Nanobody against a bacterial TIM barrel domain, mutation by mutation

The target is a xylose isomerase-like TIM barrel domain-containing protein from Bacteria (the sequence may be one domain of it), and the binder is a nanobody; both chains are numbered sequentially from their first residue.

Target sequence: MGIKCDPANLHHAGWDYIEFLWRHGGRITHMHIKEHLYHAGALIAQPAAGMGSIHWGQVFCFLHEHCYQGYLVIEPHGERWTRDDLRYRGVTLSTRYIEQFLT

Starting nanobody: QVQLVESGGGLVQAGGSLRLSCAASESLSSFHAMGWFRQAPGPEREFVATIRFISGSTYYRNSVKGRFTISRDNAKNTVYLQMNNMKPEDTAVYYCAAQRQFTFNFEKYVDYWGQGTQVTVSS

In silico complex, binder last:
Amino acid sequence: MGIKCDPANLHHAGWDYIEFLWRHGGRITHMHIKEHLYHAGALIAQPAAGMGSIHWGQVFCFLHEHCYQGYLVIEPHGERWTRDDLRYRGVTLSTRYIEQFLT
Amino acid sequence: QVQLVESGGGLVQAGGSLRLSCAASESLSSFHAMGWFRQAPGPEREFVATIRFISGSTYYRNSVKGRFTISRDNAKNTVYLQMNNMKPEDTAVYYCAAQRQFTFNFEKYVDYWGQGTQVTVSS
């Protein structure tokens, strides 16, 4: 049985995703790479990873400390980034951004 | 059923070159990544090189950096390993590998293996 971690969903629900990864990151088998962009307290976009408010460097800090080896699931979300050329561009940009944290 | 078919193995003199090919039975776009592993006499199959298809990024075992190049031809559903300046320690059975999903560690989540092709480097 796999345990999923979606930092953007945790943050949107008001939960401390960094504390979750710090304390429980060793149990995770699936990381969902979803990005949220907030402005003045409102979610205004769900862009490619690295373009929003999620602290991916801190996420990957704890994935490295827990020796995470599992899945990195990139799924486009939001009204604009799931359509047309932004869908493919978003997946490519997210993939390239996340790869900087891998060896 | 996915099939990976290696070719291009054989005997080569030290300092020589050889190019391995791996033809996939599906479009390369159906995989996140493909790569090469090798197994010398001994228990362990070791990582050699990988290419991630979305980004085009390539990664290499340190001992082959600068000598080996992984590349692809999407039209032929084929991945290549160009091996230059070969050394006797490169002697091994070389295996093509493919992975369907993006993972932190390519080596640990290989979904498909080829049958392998022997590469022998003589002094």
């Amino acid at each position: 049985m796999g345990i999923k971690c979606d930092p953007a969903n945790l943050h949107h629900a008001g939960w401390d995703y960094i504390e979750f990864l710090w304390r429980h990151g060793g149990r995770i088998t699936h990381m969902h790479i979803k990005e949220h962009l907030y402005h003045a307290g409102a979610l205004i976009a769900q862009p490619a990873a690295g373009m929003g408010s999620i602290h991916w460097g801190q996420v990957f800090c704890f994935l490295h400390e827990h020796c995470y080896q599992g899945y990195l699931v990139i799924e486009p979300h939001g009204e604009r980034w799931t359509r047309d050329d932004l869908r493919y561009r978003g997946v490519t940009l997210s993939t390239r951004y996340i790869e900087q944290f891998l060896t | 059923q996915v099939q990976l078919v290696e070719s291009g193995g054989g005997l080569v003199q030290a300092g020589g070159s050889l190019r391995l090919s791996c033809a996939a039975s599906e479009s390369l776009s159906s995989f996140h990544a493909m790569g090469w592993f090798r197994q010398a006499p001994g228990p362990e199959r070791e990582f050699v090189a990988t290419i991630r298809f979305i980004s085009g990024s390539t990664y290499y075992r340190n001992s082959v950096k600068g000598r080996f190049t992984i590349s692809r031809d999407n039209a032929k559903n084929t991945v290549y390993l160009q091996m230059n300046n070969m050394k006797p320690e490169d002697t091994a059975v070389y295996y093509c590998a493919a992975q369907r999903q993006f993972t932190f560690n390519f080596e640990k989540y290989v979904d498909y293996w080829g049958q392998g092709t022997q590469v022998t480097v003589s002094s």

Every structure and every outcome below was computed, not measured in a lab.

1. Flag on F104Y, in CDR3: possible affinity loss, by prediction, so the starting nanobody stays the incumbent. F104 sits among the target's F60, H64, Y68, Q69 and L102, and its backbone H-bonds with G70. Y104 keeps all of that and adds an H-bond to H64, so the contacts don't explain the drop. One possible reason is the cost of burying an extra hydroxyl.

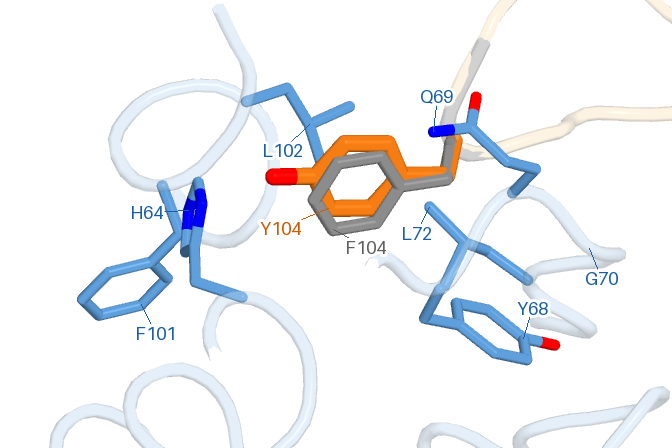
Close-up of F104Y, with the old side chain in gray, the new one in orange and target residues including H64, Y68, Q69 and L102 in blue. These views use one predicted model apiece and draw its polar contacts as dashes; some don't hold up in repeat predictions, and the text doesn't count them.

2. With F104L in place, at the same CDR3 position, the binder is predicted to underperform the running best, which doesn't change. L104 still touches the target's F60, H64 and Y68 and picks up L63, but it loses Q69 and L102, and its backbone H-bond moves from G70 to the target's T103. Nearby, the binder's N105 lets go of Q69, while its R52 gains contacts with E99, L102 and the target's T103. Leucine is smaller than phenylalanine and has no ring, which probably leaves this spot less well filled.

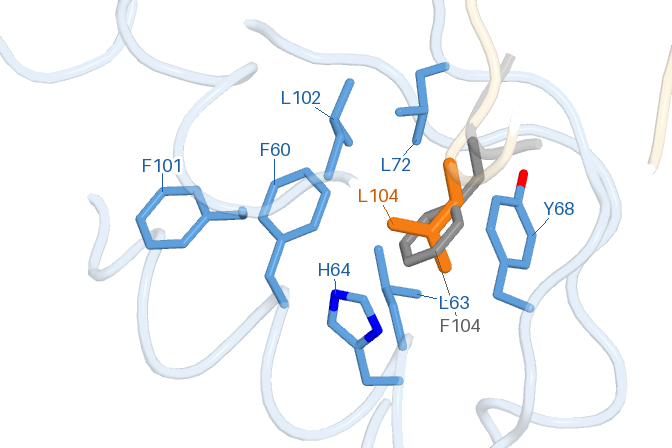
Close-up of F104L beside the target's F60, L63, H64, Y68 and L102.

3. S55D and Y59L in CDR2 plus T103G in CDR3 vs. the running best: much weaker, according to the model, and the incumbent stays. In the incumbent, S55 H-bonds to the target's E99, Y59 rests on the target's T103, and the binder's own T103 touches G70 and Y71. The triple mutant gets no trustworthy placement, so there are no new contacts to read. D55 would put a negative charge near E99, a likely problem, but the three mutations can't be separated.

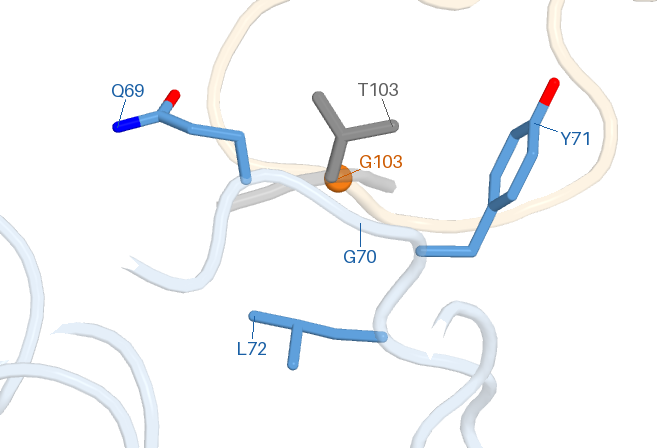
Close-up of T103G, with the target's Q69, G70, Y71 and L72.

4. As long as F102W, F104V and N105H are included, all in CDR3, the binder is expected to underperform the running best, so nothing is carried forward. W102 keeps F102's backbone H-bonds with L72 and its contacts with L72, I74, I98 and L102, swapping E99 for T95. V104 keeps L102 and gains L72, but gives up F60, H64, Y68 and Q69. H105 H-bonds to the target's T103 instead of Q69. S57 also loses its H-bond to E99, though R52 now reaches that residue. The small valine probably fills less space than the phenylalanine did, but its share of the loss is unknown.

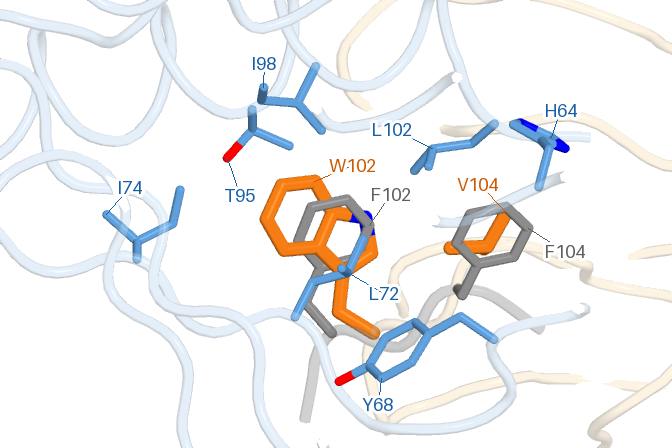
Close-up of F102W and F104V, with the target's Y68, L72, I74, T95, I98 and L102.

5. Basically, F104N pushes predicted binding sharply downward, and the incumbent holds. This is a single mutation, so the CDR3 change itself is responsible. The phenylalanine had F60, H64, Y68, Q69 and L102 around it; with asparagine there, the model can't settle on a reliable complex. A likely reason is that a short, polar amide is a poor replacement for a large aromatic ring in this spot.

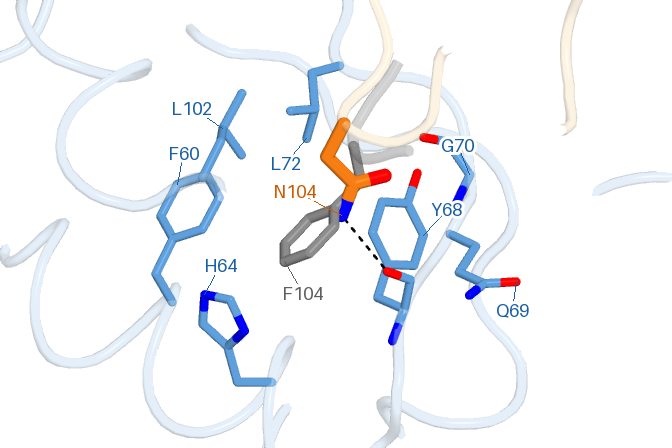
Close-up of F104N, with the target's F60, H64, Y68, Q69 and L102.

6. Given R52S in CDR2 with T103L and F104V in CDR3, the model would expect binding that is badly diminished, and the incumbent stays. R52 only grazes the target's E99 and L102 at this stage, the binder's T103 touches G70 and Y71, and F104 has its usual aromatic and loop neighbors. No dependable pose comes back for the variant. Serine gives up arginine's positive charge near E99, which may hurt, but the blame can't be divided among the three.

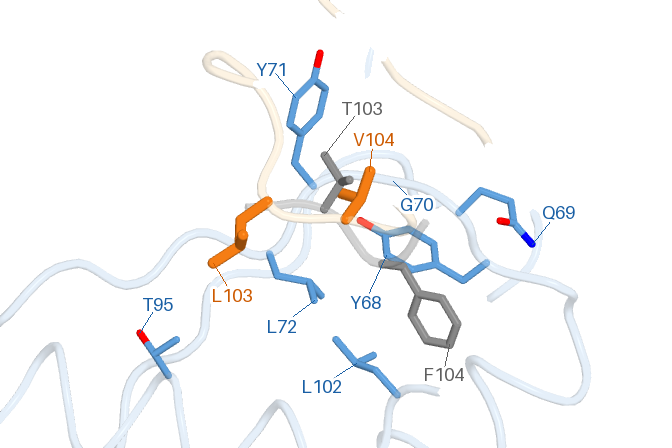
Close-up of F104V and T103L laid onto the earlier design's pose, with the target's Y68, G70, Y71, L72 and L102.

7. Flag on T103S, in CDR3: possible affinity loss, by prediction, and the incumbent is unchanged. T103 touches the target's G70 and Y71; S103 keeps Y71 and loses G70. The two side chains differ by one methyl group, so the simplest inference is that this methyl does useful work against the loop.

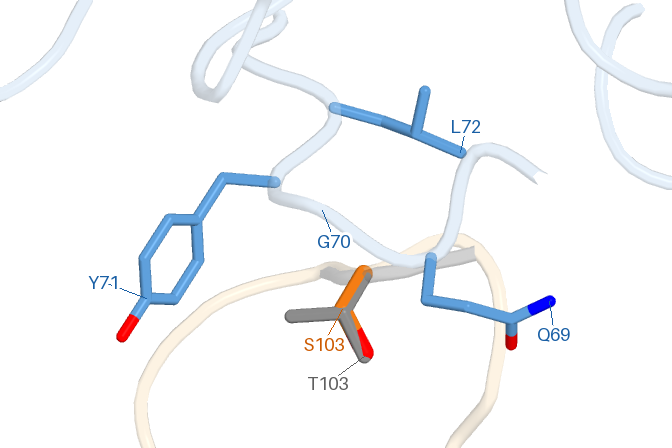
Close-up of T103S, with the target's Q69, G70, Y71 and L72.

8. With S57G in CDR2 and F104Y and K108L in CDR3 in place, the binder is predicted to fall far short of the running best, which stays. S57 H-bonds to the target's E99, F104 fills its aromatic spot, and K108 lies along Q69. The model offers no believable arrangement for the variant. Glycine has no side chain to H-bond to E99, a plausible part of the trouble, but F104Y already looks unfavorable alone and K108L is untested by itself.

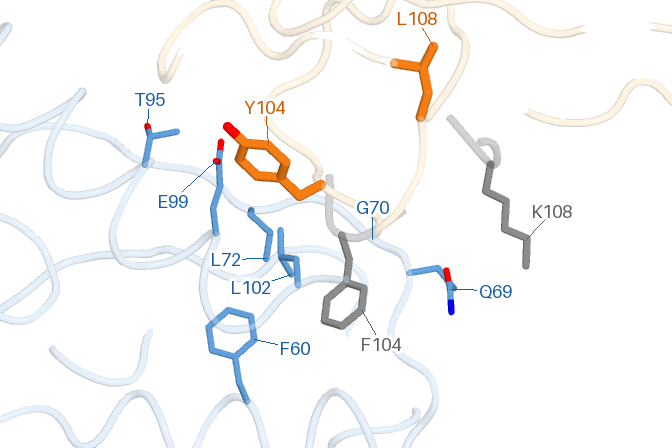
Close-up of F104Y and K108L laid onto the earlier design's pose, with the target's F60, Q69, G70, L72 and L102.

9. S55A and Y59K in CDR2 plus F104N in CDR3 vs. the running best: much weaker in the prediction, with the incumbent kept. The S55 hydroxyl that H-bonds to the target's E99 is gone, as are the tyrosine on the target's T103 and the phenylalanine ring. Again the complex can't be placed with any certainty. F104N does similar damage alone, so it may account for much of this; what the other two add is unclear.

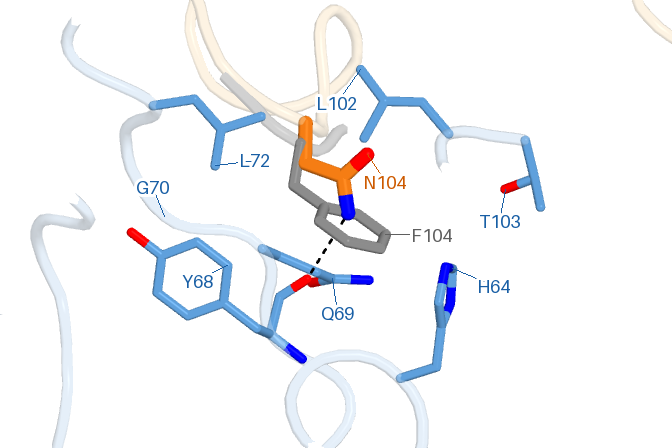
Close-up of F104N, with the target's H64, Y68, Q69, L72, L102 and T103.

10. As long as I54Y in CDR2 and T103P and Y109V in CDR3 are included, the binder is predicted to track the running best closely, and the incumbent stays. Y54 touches the target's V91 and T95, where I54 had T92 and T95. P103 and V109 both keep Y71 but lose G70, and V109 loses Q69 too. D111 gains an H-bond to Y71 and F104 reaches L63, while N105 drops its H-bond to Q69. The gains and losses may simply offset each other.

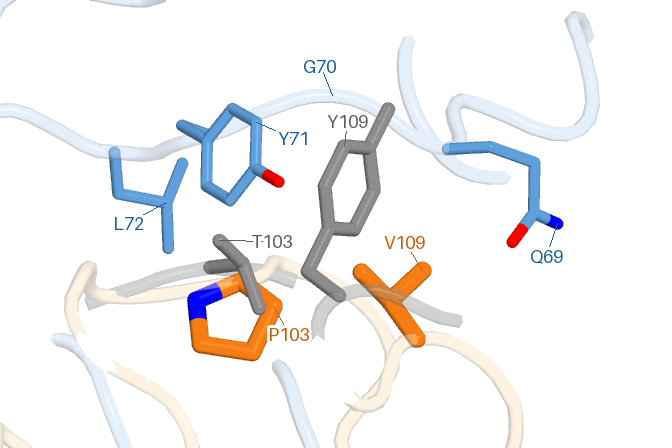
Close-up of T103P and Y109V, with the target's Q69, G70, Y71 and L72.

11. Basically, F53L and I54Y in CDR2 with Q101E in CDR3 push predicted binding upward, and this triple mutant becomes the new incumbent. I54 touched the target's T92 and T95; Y54 now covers Y88, V91 and T92. L53 grazes Y88, where F53 had no steady contact, and E101 stays on Y71 as Q101 did. R52 also gains E99 and F104 gains L72, while the binder's T103 leaves G70. The larger aromatic at 54 probably helps by covering more of the helix, but no variant isolates it.

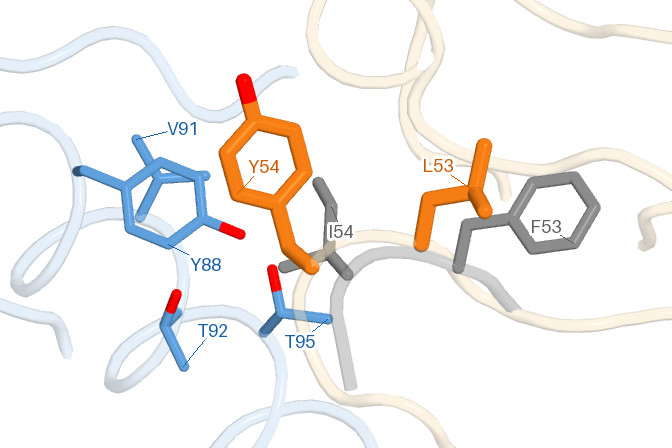
Close-up of I54Y and F53L, with the target's Y88, V91, T92 and T95.

12. Given S57N in CDR2 with F104S and Y109F in CDR3, the model would expect binding that is diminished, so the design from 11 remains the incumbent. N57 keeps the H-bond to the target's E99. S104 H-bonds to the backbone of Y68 and G70, but no longer touches F60, H64 or L102. F109 keeps G70 and Y71 and loses Q69. The new H-bonds probably don't make up for the missing ring, though the mutations were only tested together.

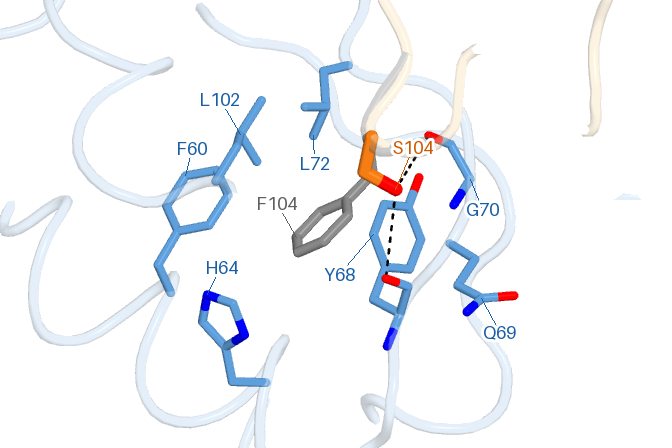
Close-up of F104S, with the target's F60, H64, Y68, Q69, G70 and L102.

13. Flag on H32R in CDR1 with F104Y and Y109Q in CDR3: possible affinity loss, by prediction, and the incumbent stays. R32 H-bonds to the backbone of the target's I74 and rests on V91, where H32 only grazed the area. Y104 H-bonds to H64 but loses F60, and Q109 H-bonds to Y71 while losing Q69 and G70. F102 also leaves E99. Three new H-bonds come with a weaker prediction, and the contacts don't say clearly why.

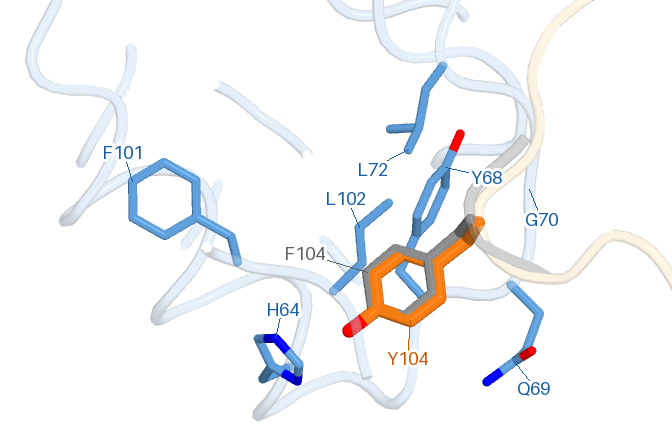
Close-up of F104Y, with the target's H64, Y68, Q69, G70, L72 and L102.

14. With S29R and H32N in CDR1 and F102N in CDR3 in place, the binder is predicted to outperform the running best by a wide margin, and it becomes the incumbent. The pose shifts. F102 used to sit against the target's L72, I74, T95, I98, E99 and L102; N102 touches V91 and its backbone H-bonds with I74. F104 moves into most of F102's old place, with its backbone now H-bonding with L72. The binder's T103 H-bonds to the backbone of L72, R29 lies on Y88, and N32 makes no steady contact. The polar N102 probably leaves the greasy site free for F104, but credit belongs to the set.

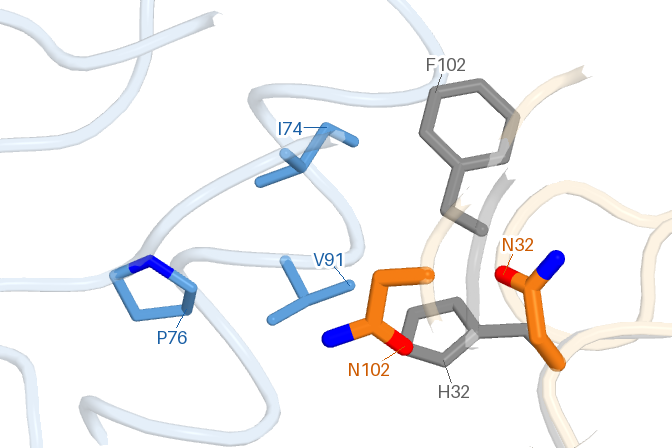
Close-up of F102N and H32N, the old binder laid onto the new pose, with the target's I74, P76 and V91.

15. Y54H, in CDR2, vs. the running best: stronger, by prediction, and it becomes the incumbent. H54 keeps Y54's contacts with the target's Y88, V91 and T92, then adds T95 and an H-bond to T92. As a single mutation, it earns the gain itself. Histidine is a smaller ring with polar nitrogens, which likely suits a helix face that mixes greasy residues with threonines.

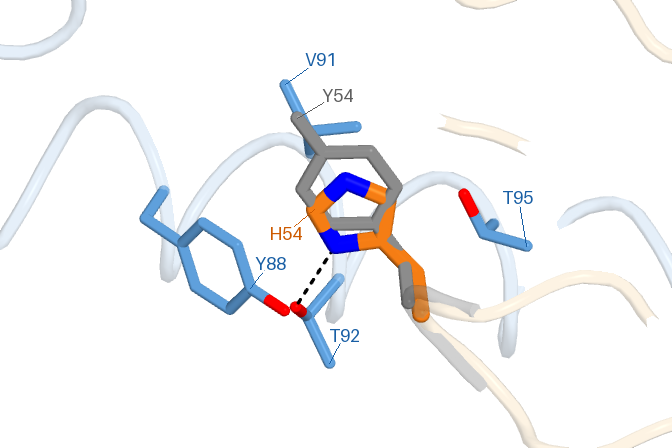
Close-up of Y54H, with the target's Y88, V91, T92 and T95.

16. As long as Y59S in CDR2 and N105L and Y109D in CDR3 are included, the binder is predicted to underperform the running best badly, so the incumbent stays. In the shifted pose, N105 H-bonds to the backbone of the target's G70 and L72 and touches Y71, Y109 also rests on Y71, and Y59 only brushes E99. The variant yields no pose worth trusting. Leucine can't make N105's side-chain H-bonds, a likely contributor, but the mutations aren't separated.

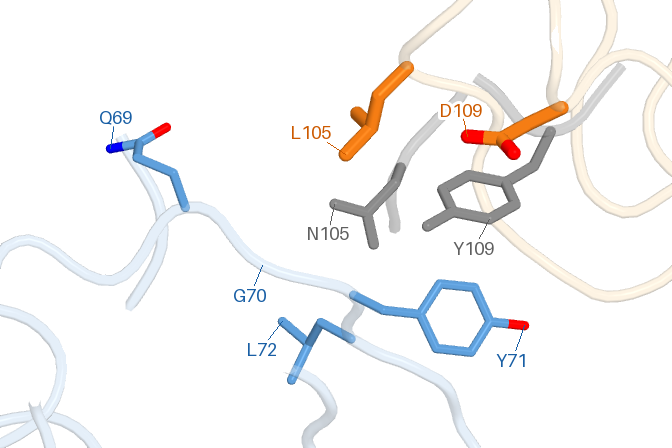
Close-up of N105L and Y109D laid onto the earlier design's pose, with the target's Q69, G70, Y71 and L72.

17. Basically, R29M in CDR1 with F104A and Y109L in CDR3 pushes predicted binding sharply downward, and the incumbent stands. R29 lies on the target's Y88, Y109 on Y71, and F104 among L72, I74, T95, I98 and L102. None of these contacts can be followed into the variant, because its placement is unreliable. Alanine is far too small to fill F104's space, which probably matters, though the other two changes may contribute.

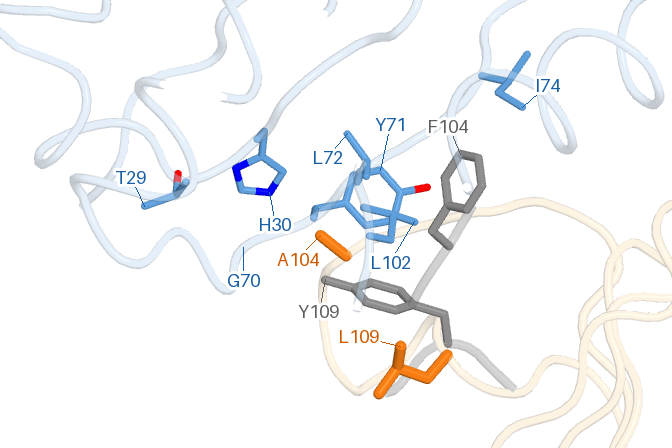
Close-up of F104A and Y109L laid onto the earlier design's pose, with the target's Y71, L72, I74 and L102.

The best design overall is the one from 15, carrying S29R, H32N, F53L, I54H, Q101E and F102N relative to the start. It is predicted to bind far better than the starting nanobody.

Final nanobody: QVQLVESGGGLVQAGGSLRLSCAASESLRSFNAMGWFRQAPGPEREFVATIRLHSGSTYYRNSVKGRFTISRDNAKNTVYLQMNNMKPEDTAVYYCAAQRENTFNFEKYVDYWGQGTQVTVSS

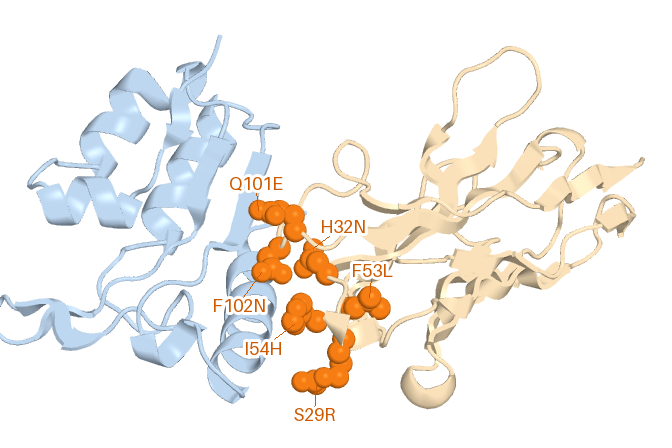
The whole final complex, with the target in pale blue, the binder in pale orange and the side chains that differ from the start as orange spheres.

So what does this target want? The predictions favor a CDR3 that pairs with the strand at L72 and I74 and puts a large, purely greasy aromatic at 104. Tyrosine, leucine and asparagine each look worse there alone, and valine, serine and alanine appear only in losing combinations. Position 102 seems best left to a residue that lets F104 into the L72, I74, I98 and L102 site; asparagine does this in the winning set, though it was never tested alone.

At 54, the helix face of Y88, V91, T92 and T95 favors a ring that can also H-bond, with histidine ahead of tyrosine. R29 on Y88 looks useful but came with other changes. Around E99, the final model has a salt bridge from R52 and H-bonds from S55 and S57, so positive or small H-bonding side chains fit, and an added acid is a risk.

At 103, threonine beats serine, while proline appears only in a design that breaks even. N105 suits the exposed backbone of G70 and L72, and Y109 suits Y71, though valine at 109 was tolerated in that same even design. E101 is an open question, since it sits near the like-charged E75. Above all, the predictions advise against trading the ring at 104 for extra H-bonds.